# Side-chain swaps in a minibinder designed against ribonuclease 3

Target, the RNase III domain of Acinetobacter baumannii ribonuclease 3: DPRLLSRIGYQFKQPELLQLALTHRSVSHKYNYERLEFLGDSLLGMIIANYLYHAYPHENEGRLTRMRATLVRQEALGKIATDLQLSRCLILSTGELKSGGHHRESILADTVEAIIGAIYLDSS

Starting minibinder, 71 residues: MSKEDLAKKIKELVEKYGGKDPEIVEAIFALIYVIYWITGRIKELEKLFEELLKDPEKGKKFVEKIIKRFR

The two are predicted to dock like this:
């Protein structure tokens, strides 16, 4: 998995956090990326909101909300996942894999958020 | 350099290198900002953004390389 670490640009101290971020609920109902995704989604939202607040000081809240949604939407996160080649690294059940889960944009986007959460926990 | 200053530099980068696709370029720099923020590497990001703004050839190549990934 050293190629994934190089593409991410972050060296995990706790590799089990990365493994957890890559694990879809189809493999384990208890040990999967969903709690990391929850954390990562909040981090992404907060940091992007901070960026927009300072970059666009004259825009109203409604505009800032729409801009944030555009910057962190599933399509953008899915393209990040493709650049990281996450499809090959996802841990999915055989059934989920056969149904094409490793190419599903929602799973790929969720995984990017989970990786962000994992990086935060590992680096803090 | 404060996080305020980096936000303004992202806006400058988008104005300078956004071309026809300013939303895509903004999303790219914002996500880079997220990664550098959560890893505590804001000072490294300051240097990168300053280099891109100071050297137009380097900045253009950086944005072109990343836009290829987002097709």
């Amino acid at each position: 998995d050293p190629r994934l670490l190089s593409r991410i640009g972050y060296q995990f101290k706790q590799p089990e956090l990365l493994q957890l971020a890559l694990t879809h609920r189809s493999v384990s109902h208890k040990y999967n990326y969903e709690r990391l995704e929850f954390l990562g989604d909040s981090l992404l939202g907060m940091i992007i909101a901070n960026y927009l607040y300072h970059a666009y000081p004259h825009e109203n809240e409604g505009r800032l909300t729409r801009m944030r949604a555009t910057l962190v939407r599933q399509e953008a996160l899915g393209k990040i996942a493709t650049d990281l080649q996450l499809s090959r690294c996802l841990i999915l059940s055989t059934g989920e894999l056969k149904s094409g889960g490793h190419h599903r944009e929602s799973i790929l986007a969720d995984t990017v958020e989970a990786i962000i959460g994992a990086i935060y926990l590992d680096s803090s | 350099m404060s996080k305020e200053d980096l936000a303004k530099k992202i806006k400058e980068l988008v104005e300078k290198y956004g071309g026809k696709d300013p939303e895509i370029v903004e999303a790219i720099f914002a996500l880079i900002y997220v990664i550098y923020w959560i890893t505590g590497r804001i000072k490294e990001l300051e240097k990168l953004f300053e280099e891109l703004l100071k050297d137009p050839e380097k900045g253009k190549k950086f944005v072109e390389k990343i836009i290829k990934r987002f097709r």

The site is mostly helical. Binder helix 1 lies against target Tyr51, His54, Ala55 and Tyr56. Helix 2 crosses a nonpolar surface including target Ile47, Ile80 and Ile116, and helix 4 meets target Lys79, Ile80 and Asp83. All structures and binding effects are computed, not measured, and may be mistaken. Swaps always refer to the binder.

## 1. p.Glu26Trp and p.Arg69Tyr

In the prediction, these swaps seem to hurt binding greatly. Glu26 in helix 2 hydrogen-bonds to target Tyr51 and Tyr56; tryptophan keeps the Tyr51 bond but trades Tyr56 for target Leu71. In helix 4, uncharged Tyr69 gives up arginine's salt bridge to target Asp83 and touches target Arg7 instead. Either polar loss could contribute.

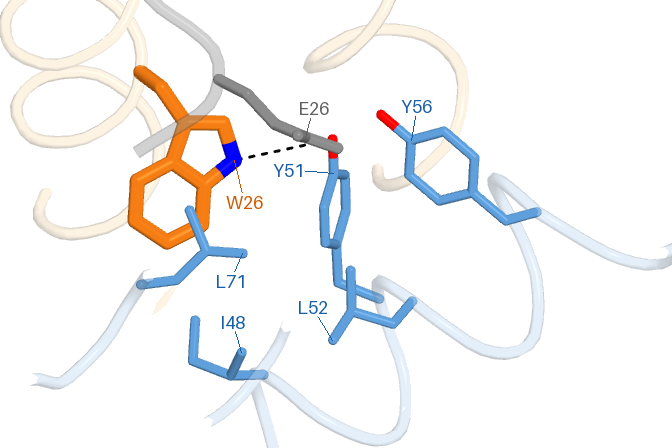
The p.Glu26Trp swap near Tyr51, Tyr56 and Leu71, with the old side chain gray, the new one orange and target residues blue. Here and below, any dashes link polar atoms that lie close in one sampled model; the description keeps to bonds found in a majority of the models.

## 2. p.Lys11Val, p.Ala27Asp and p.Ala30Lys

This mutant's predicted hold on the target is much looser. Valine in helix 1 loses lysine's hydrogen bond to the target Ala55 backbone and its contact with target Tyr56. In helix 2, Asp27 only grazes the target, while Lys30 brings a charge against target Ile48, Tyr51 and Leu71, probably a poor setting for it. Binder Arg69 also loses its salt bridge.

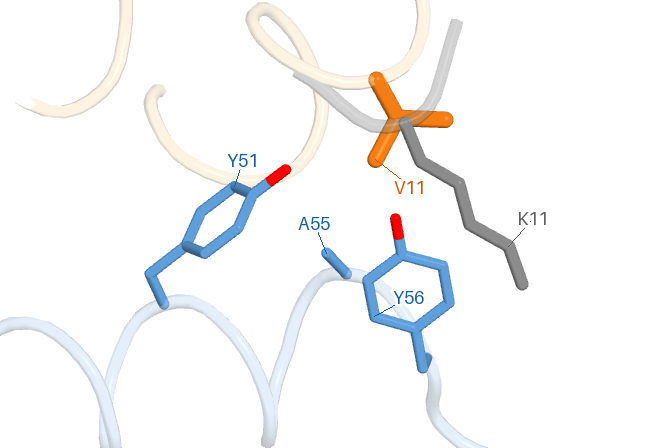
The p.Lys11Val swap beside target Tyr51, Ala55 and Tyr56.

## 3. p.Ala7Thr and p.Phe70Leu

With these swaps, the modelled interaction is undermined. Ala7 in helix 1 nestles against target Tyr51, His54 and Ala55, whereas branched threonine touches only Tyr51. In helix 4, Leu70 keeps target Lys79 but loses Ile80. The reduced packing may outweigh a new hydrogen bond from binder Glu4 to target His54.

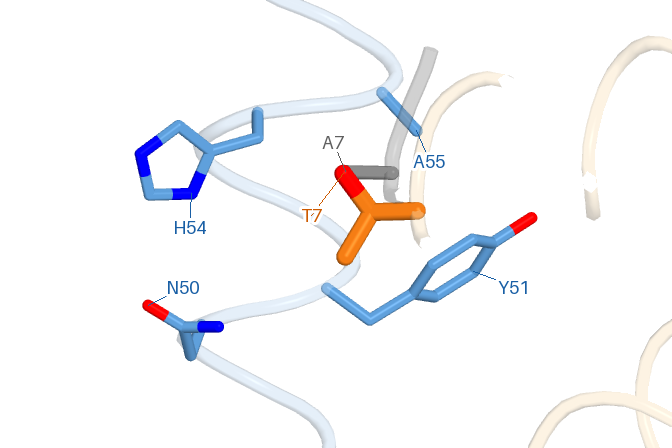
The p.Ala7Thr swap beside target Tyr51, His54 and Ala55.

## 4. p.Glu4Phe, p.Arg41Pro and p.Arg69Tyr

Predicted binding falls far behind that of the best design so far. The mutant cannot be placed reliably on the target, so its contacts are unknown. The original residues touch target His54 (Glu4), hydrogen-bond to the target Gly9 backbone (Arg41, in a loop) and pair with target Asp83 (Arg69). No single swap can be blamed.

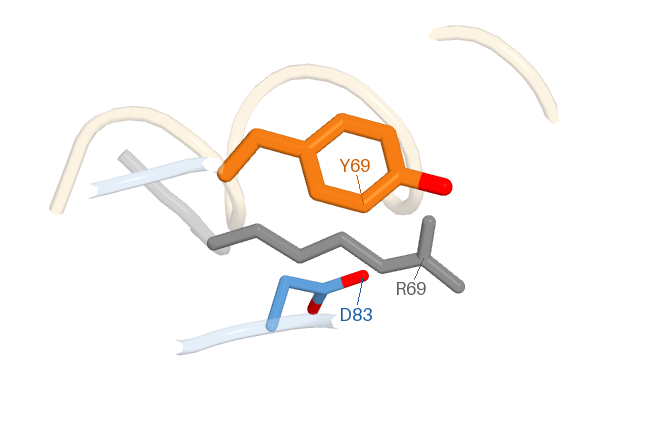
The p.Arg69Tyr swap near target Asp83.

## 5. p.Arg71Phe

This swap seems not to matter for predicted binding. Neither side chain makes lasting contact with the target from the binder's last position, which probably explains the indifference. The swap is not kept.

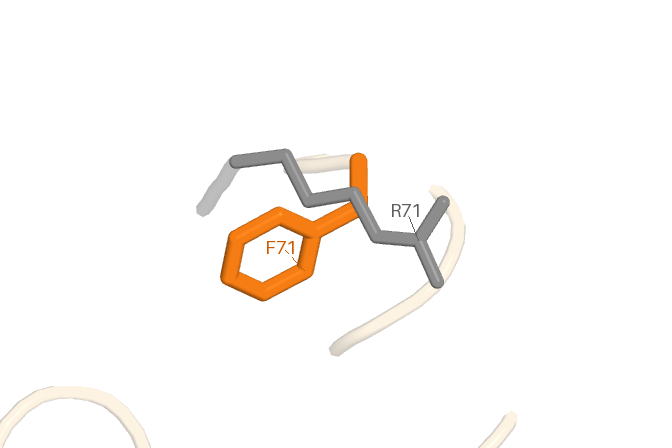
The p.Arg71Phe swap, with no target residue close enough to draw.

## 6. p.Ile38Thr

The computed hold on the target loosens. Ile38 in helix 2 rests on target Ile116 and Ile119 and forms a backbone hydrogen bond to target Ser123. Smaller, more polar threonine retains only Ile119, suggesting that this patch needs a full hydrophobic side chain.

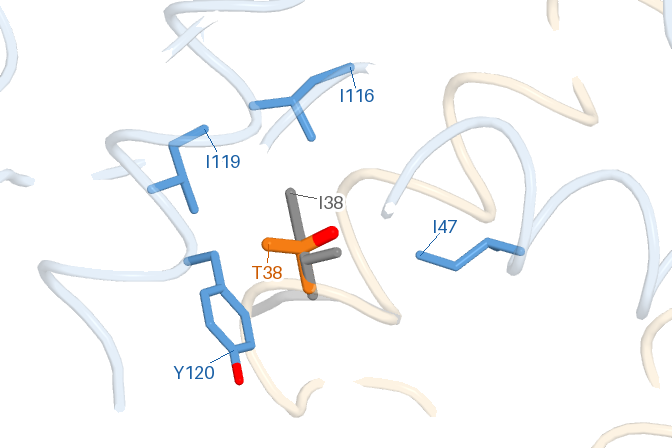
The p.Ile38Thr swap among target Ile47, Ile116, Ile119 and Tyr120.

## 7. p.Ala7Pro, p.Ala30Phe and p.Arg41Met

These swaps severely undermine the predicted interaction. Pro7 keeps alanine's contacts but may strain helix 1, and Met41 loses the bond to target Gly9. Where Ala30 only brushes the surface, phenylalanine presses on target Leu44, Ile47, Ile48 and Tyr51. Binder Tyr33 and Val34 lose some of those same partners, so the ring may be displacing its neighbors.

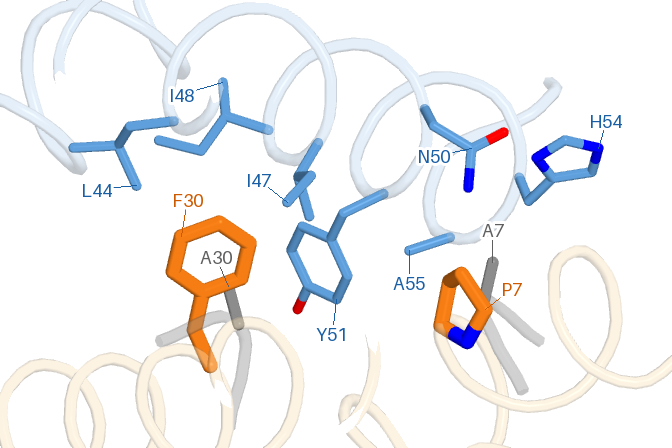
The p.Ala7Pro and p.Ala30Phe swaps near target Leu44, Ile47, Ile48, Tyr51 and His54.

## 8. p.Ala30Met and p.Tyr33Ser

Modelled binding trails far behind that of the best design so far. Met30 reaches target Ile47, Ile48 and Tyr51, but serine is too short to replace Tyr33 against target Ile47 and Tyr51. Binder Lys11, Val34 and Trp37 also shed contacts. Crowding at position 30, a gap at 33, or both could be responsible.

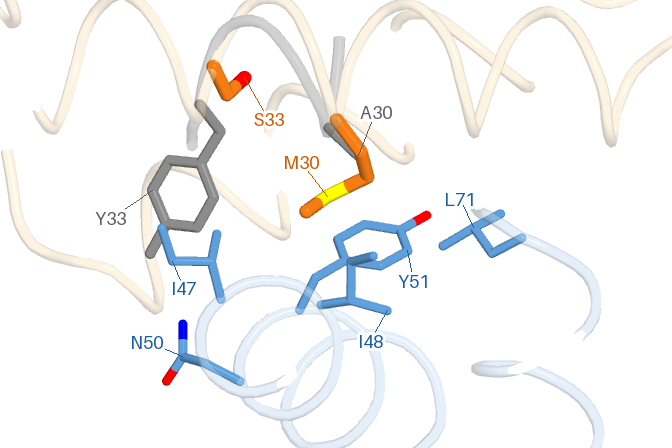
The p.Ala30Met and p.Tyr33Ser swaps near target Ile47, Ile48 and Tyr51.

## 9. p.Tyr33Met

This swap appears to leave predicted binding about the same. Methionine still lies against target Tyr51, though no longer against Ile47. An aromatic ring thus seems dispensable here, perhaps provided the side chain is long enough to reach the target. Tyr33 stays.

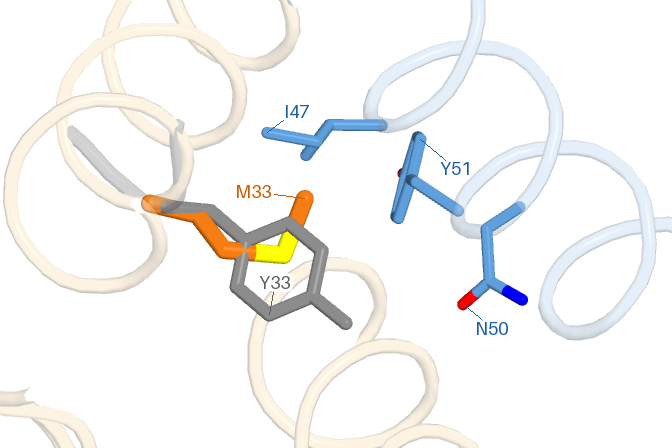
The p.Tyr33Met swap beside target Ile47, Asn50 and Tyr51.

## 10. p.Glu4Ser, p.Trp37His and p.Thr39Ala

The predicted hold becomes looser. Ser4 and Ala39 keep the existing contacts with target His54 and Tyr10, respectively. In helix 2, Trp37 spans target Met46, Ile47 and Asn50, while histidine covers only Ile47. The smaller ring is a plausible cause, though it is not tested alone.

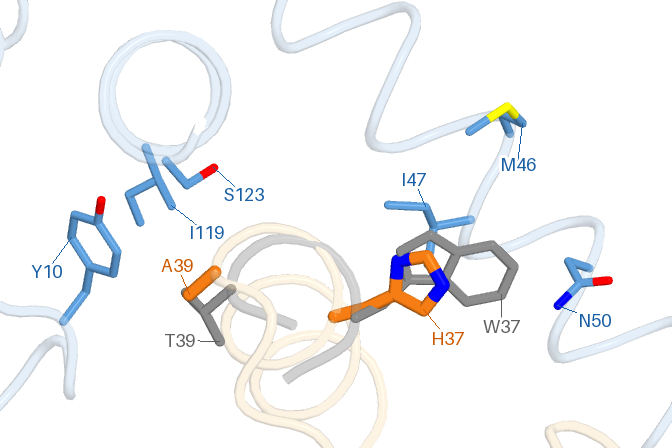
The p.Thr39Ala and p.Trp37His swaps near target Tyr10, Met46, Ile47 and Asn50.

## 11. p.Leu31Phe and p.Lys65Glu

With these swaps, the computed interaction is reinforced. Leu31 in helix 2 touches only target Ile80; phenylalanine also reaches target Leu84, Val112 and Ile116, although binder Val34 and Phe70 give up some packing. Position 65 in helix 4 stays clear of the target. Better filling of a hydrophobic pocket is the likely explanation, but the swaps are not separated. Both are carried forward.

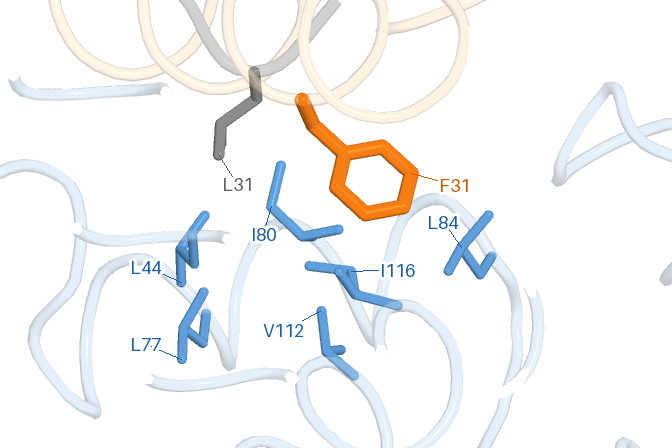
The p.Leu31Phe swap among target Ile80, Leu84, Val112 and Ile116.

## 12. p.Glu4Gln, p.Glu26Leu and p.Phe31Ser

Predicted binding drops well below that of the best design so far, by a large margin. Gln4 still touches target His54. Leu26 preserves glutamate's packing but cannot hydrogen-bond to target Tyr51 and Tyr56. Ser31 largely vacates the pocket that phenylalanine fills, only skimming target Ile80. Both polar and nonpolar losses probably count.

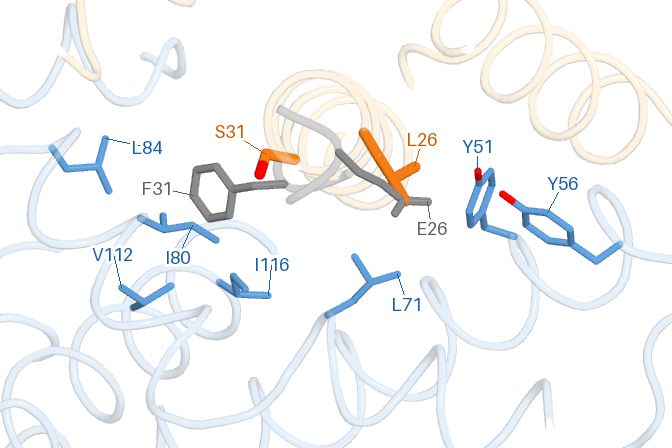
The p.Glu26Leu and p.Phe31Ser swaps near target Tyr51, Tyr56, Ile80, Leu84, Val112 and Ile116.

## 13. p.Ile10Leu

In the model, this swap seems to help binding. Both residues lean on target Tyr51 from helix 1, so the contacts do not explain the gain. Leucine may fit the ring better or favor the helix more. It is carried forward.

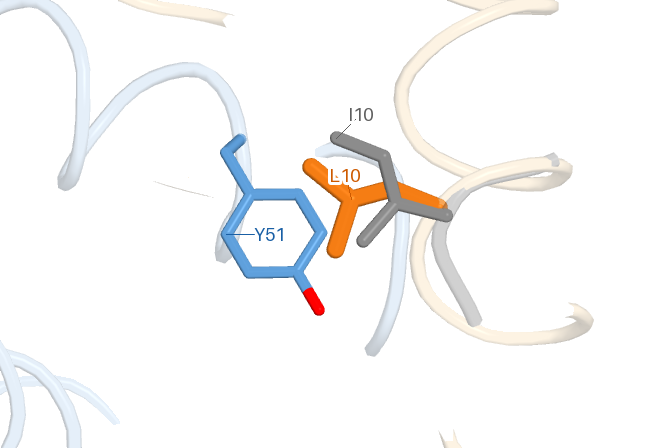
The p.Ile10Leu swap beside target Tyr51.

## 14. p.Leu48Phe, p.Lys54Asn and p.Ile67Leu

The predicted hold tightens. None of these positions, in helices 3 and 4, steadily touches the target before or after. Elsewhere, binder Glu26 loses its bond to target Tyr56, and binder Glu23 approaches the like-charged target Glu75. Neither change explains a gain, which may arise within the binder's fold. All three swaps are kept.

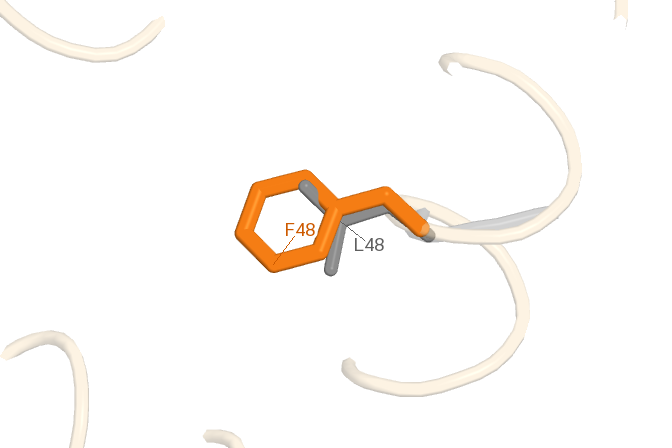
The p.Leu48Phe swap, with no target residue close enough to draw.

## 15. p.Ile24Asp, p.Val25Leu and p.Ile38Ala

These helix 2 swaps weaken the modelled interaction. Asp24 adds a salt bridge to target Lys79, which isoleucine merely touches, and position 25 remains out of contact. Ala38 keeps the backbone bond to target Ser123 but loses target Ile116, Ile119 and Tyr120. As with threonine, lost hydrophobic cover at position 38 is the likely cost.

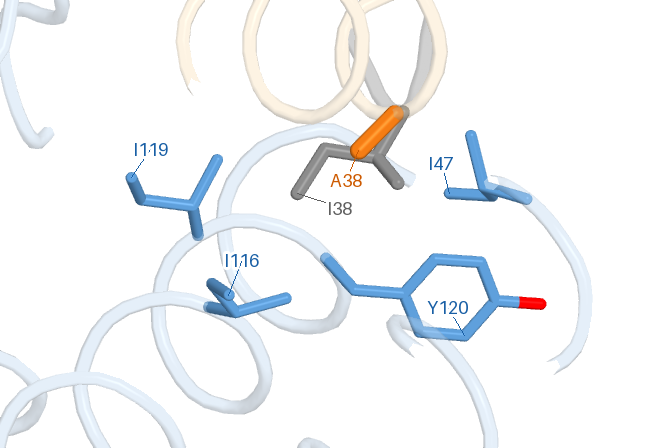
The p.Ile38Ala swap near target Ile116, Ile119 and Tyr120.

## 16. p.Ala30Gly and p.Asp55Asn

Predicted binding resembles that of the best design so far. Glycine gives up only alanine's glancing contact with target Ile48, and binder position 55, in a loop, makes no steady contact either way. Position 30 apparently contributes little packing. Neither swap is kept.

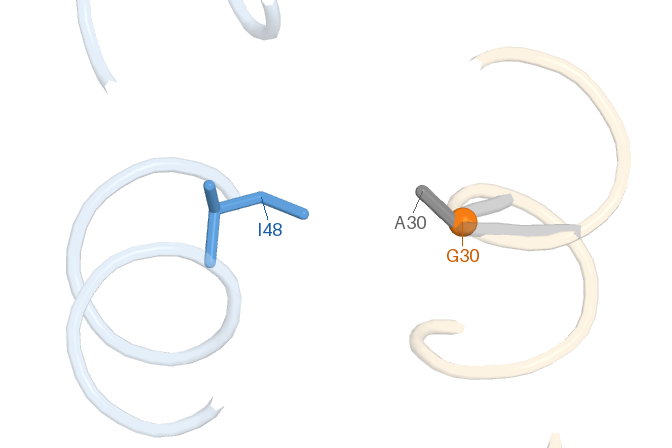
The p.Ala30Gly swap near target Ile48.

## 17. p.Leu10Gln

This swap seems to hurt predicted binding. Glutamine still touches target Tyr51, but binder Glu26 loses its hydrogen bond to that residue, and binder Ile38 its bond to target Ser123, while other packing shifts. A polar amide probably suits this spot less well than leucine.

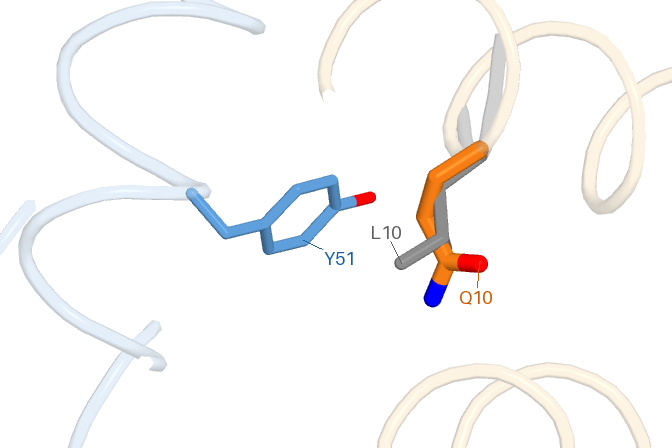
The p.Leu10Gln swap beside target Tyr51.

## The best design and what the target favors

Mutant 14 is the overall best, with a confidently modelled interface and far better predicted binding than the start. It carries p.Ile10Leu, p.Leu31Phe, p.Leu48Phe, p.Lys54Asn, p.Lys65Glu and p.Ile67Leu.

Final sequence: MSKEDLAKKLKELVEKYGGKDPEIVEAIFAFIYVIYWITGRIKELEKFFEELLNDPEKGKKFVEEILKRFR

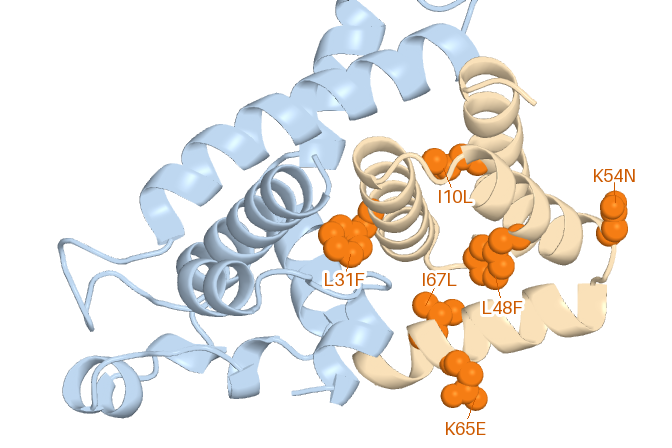
The final complex, with the target pale blue, the binder pale orange and side chains that differ from the start as orange spheres.

The predictions favor a hydrophobic face on binder helix 2: phenylalanine at 31 for the pocket of target Ile80, Leu84, Val112 and Ile116, tryptophan at 37 over target Met46 and Ile47, and isoleucine at 38 against target Ile116, Ile119 and Tyr120. Around target Tyr51, they favor leucine at binder position 10, tyrosine or methionine at 33, and small residues at 7 and 30.

The favored designs also retain polar links from binder Lys11 to the target Ala55 backbone, Glu26 to target Tyr51, Arg41 to the target Gly9 backbone, and Arg69 to target Asp83. These positions, like 7, 30, 31 and 37, are changed only in combination, so their individual roles are inferred. The predictions argue against bulk at binder position 30, a polar residue at 10, smaller side chains at 31, 37 or 38, and giving up the polar links.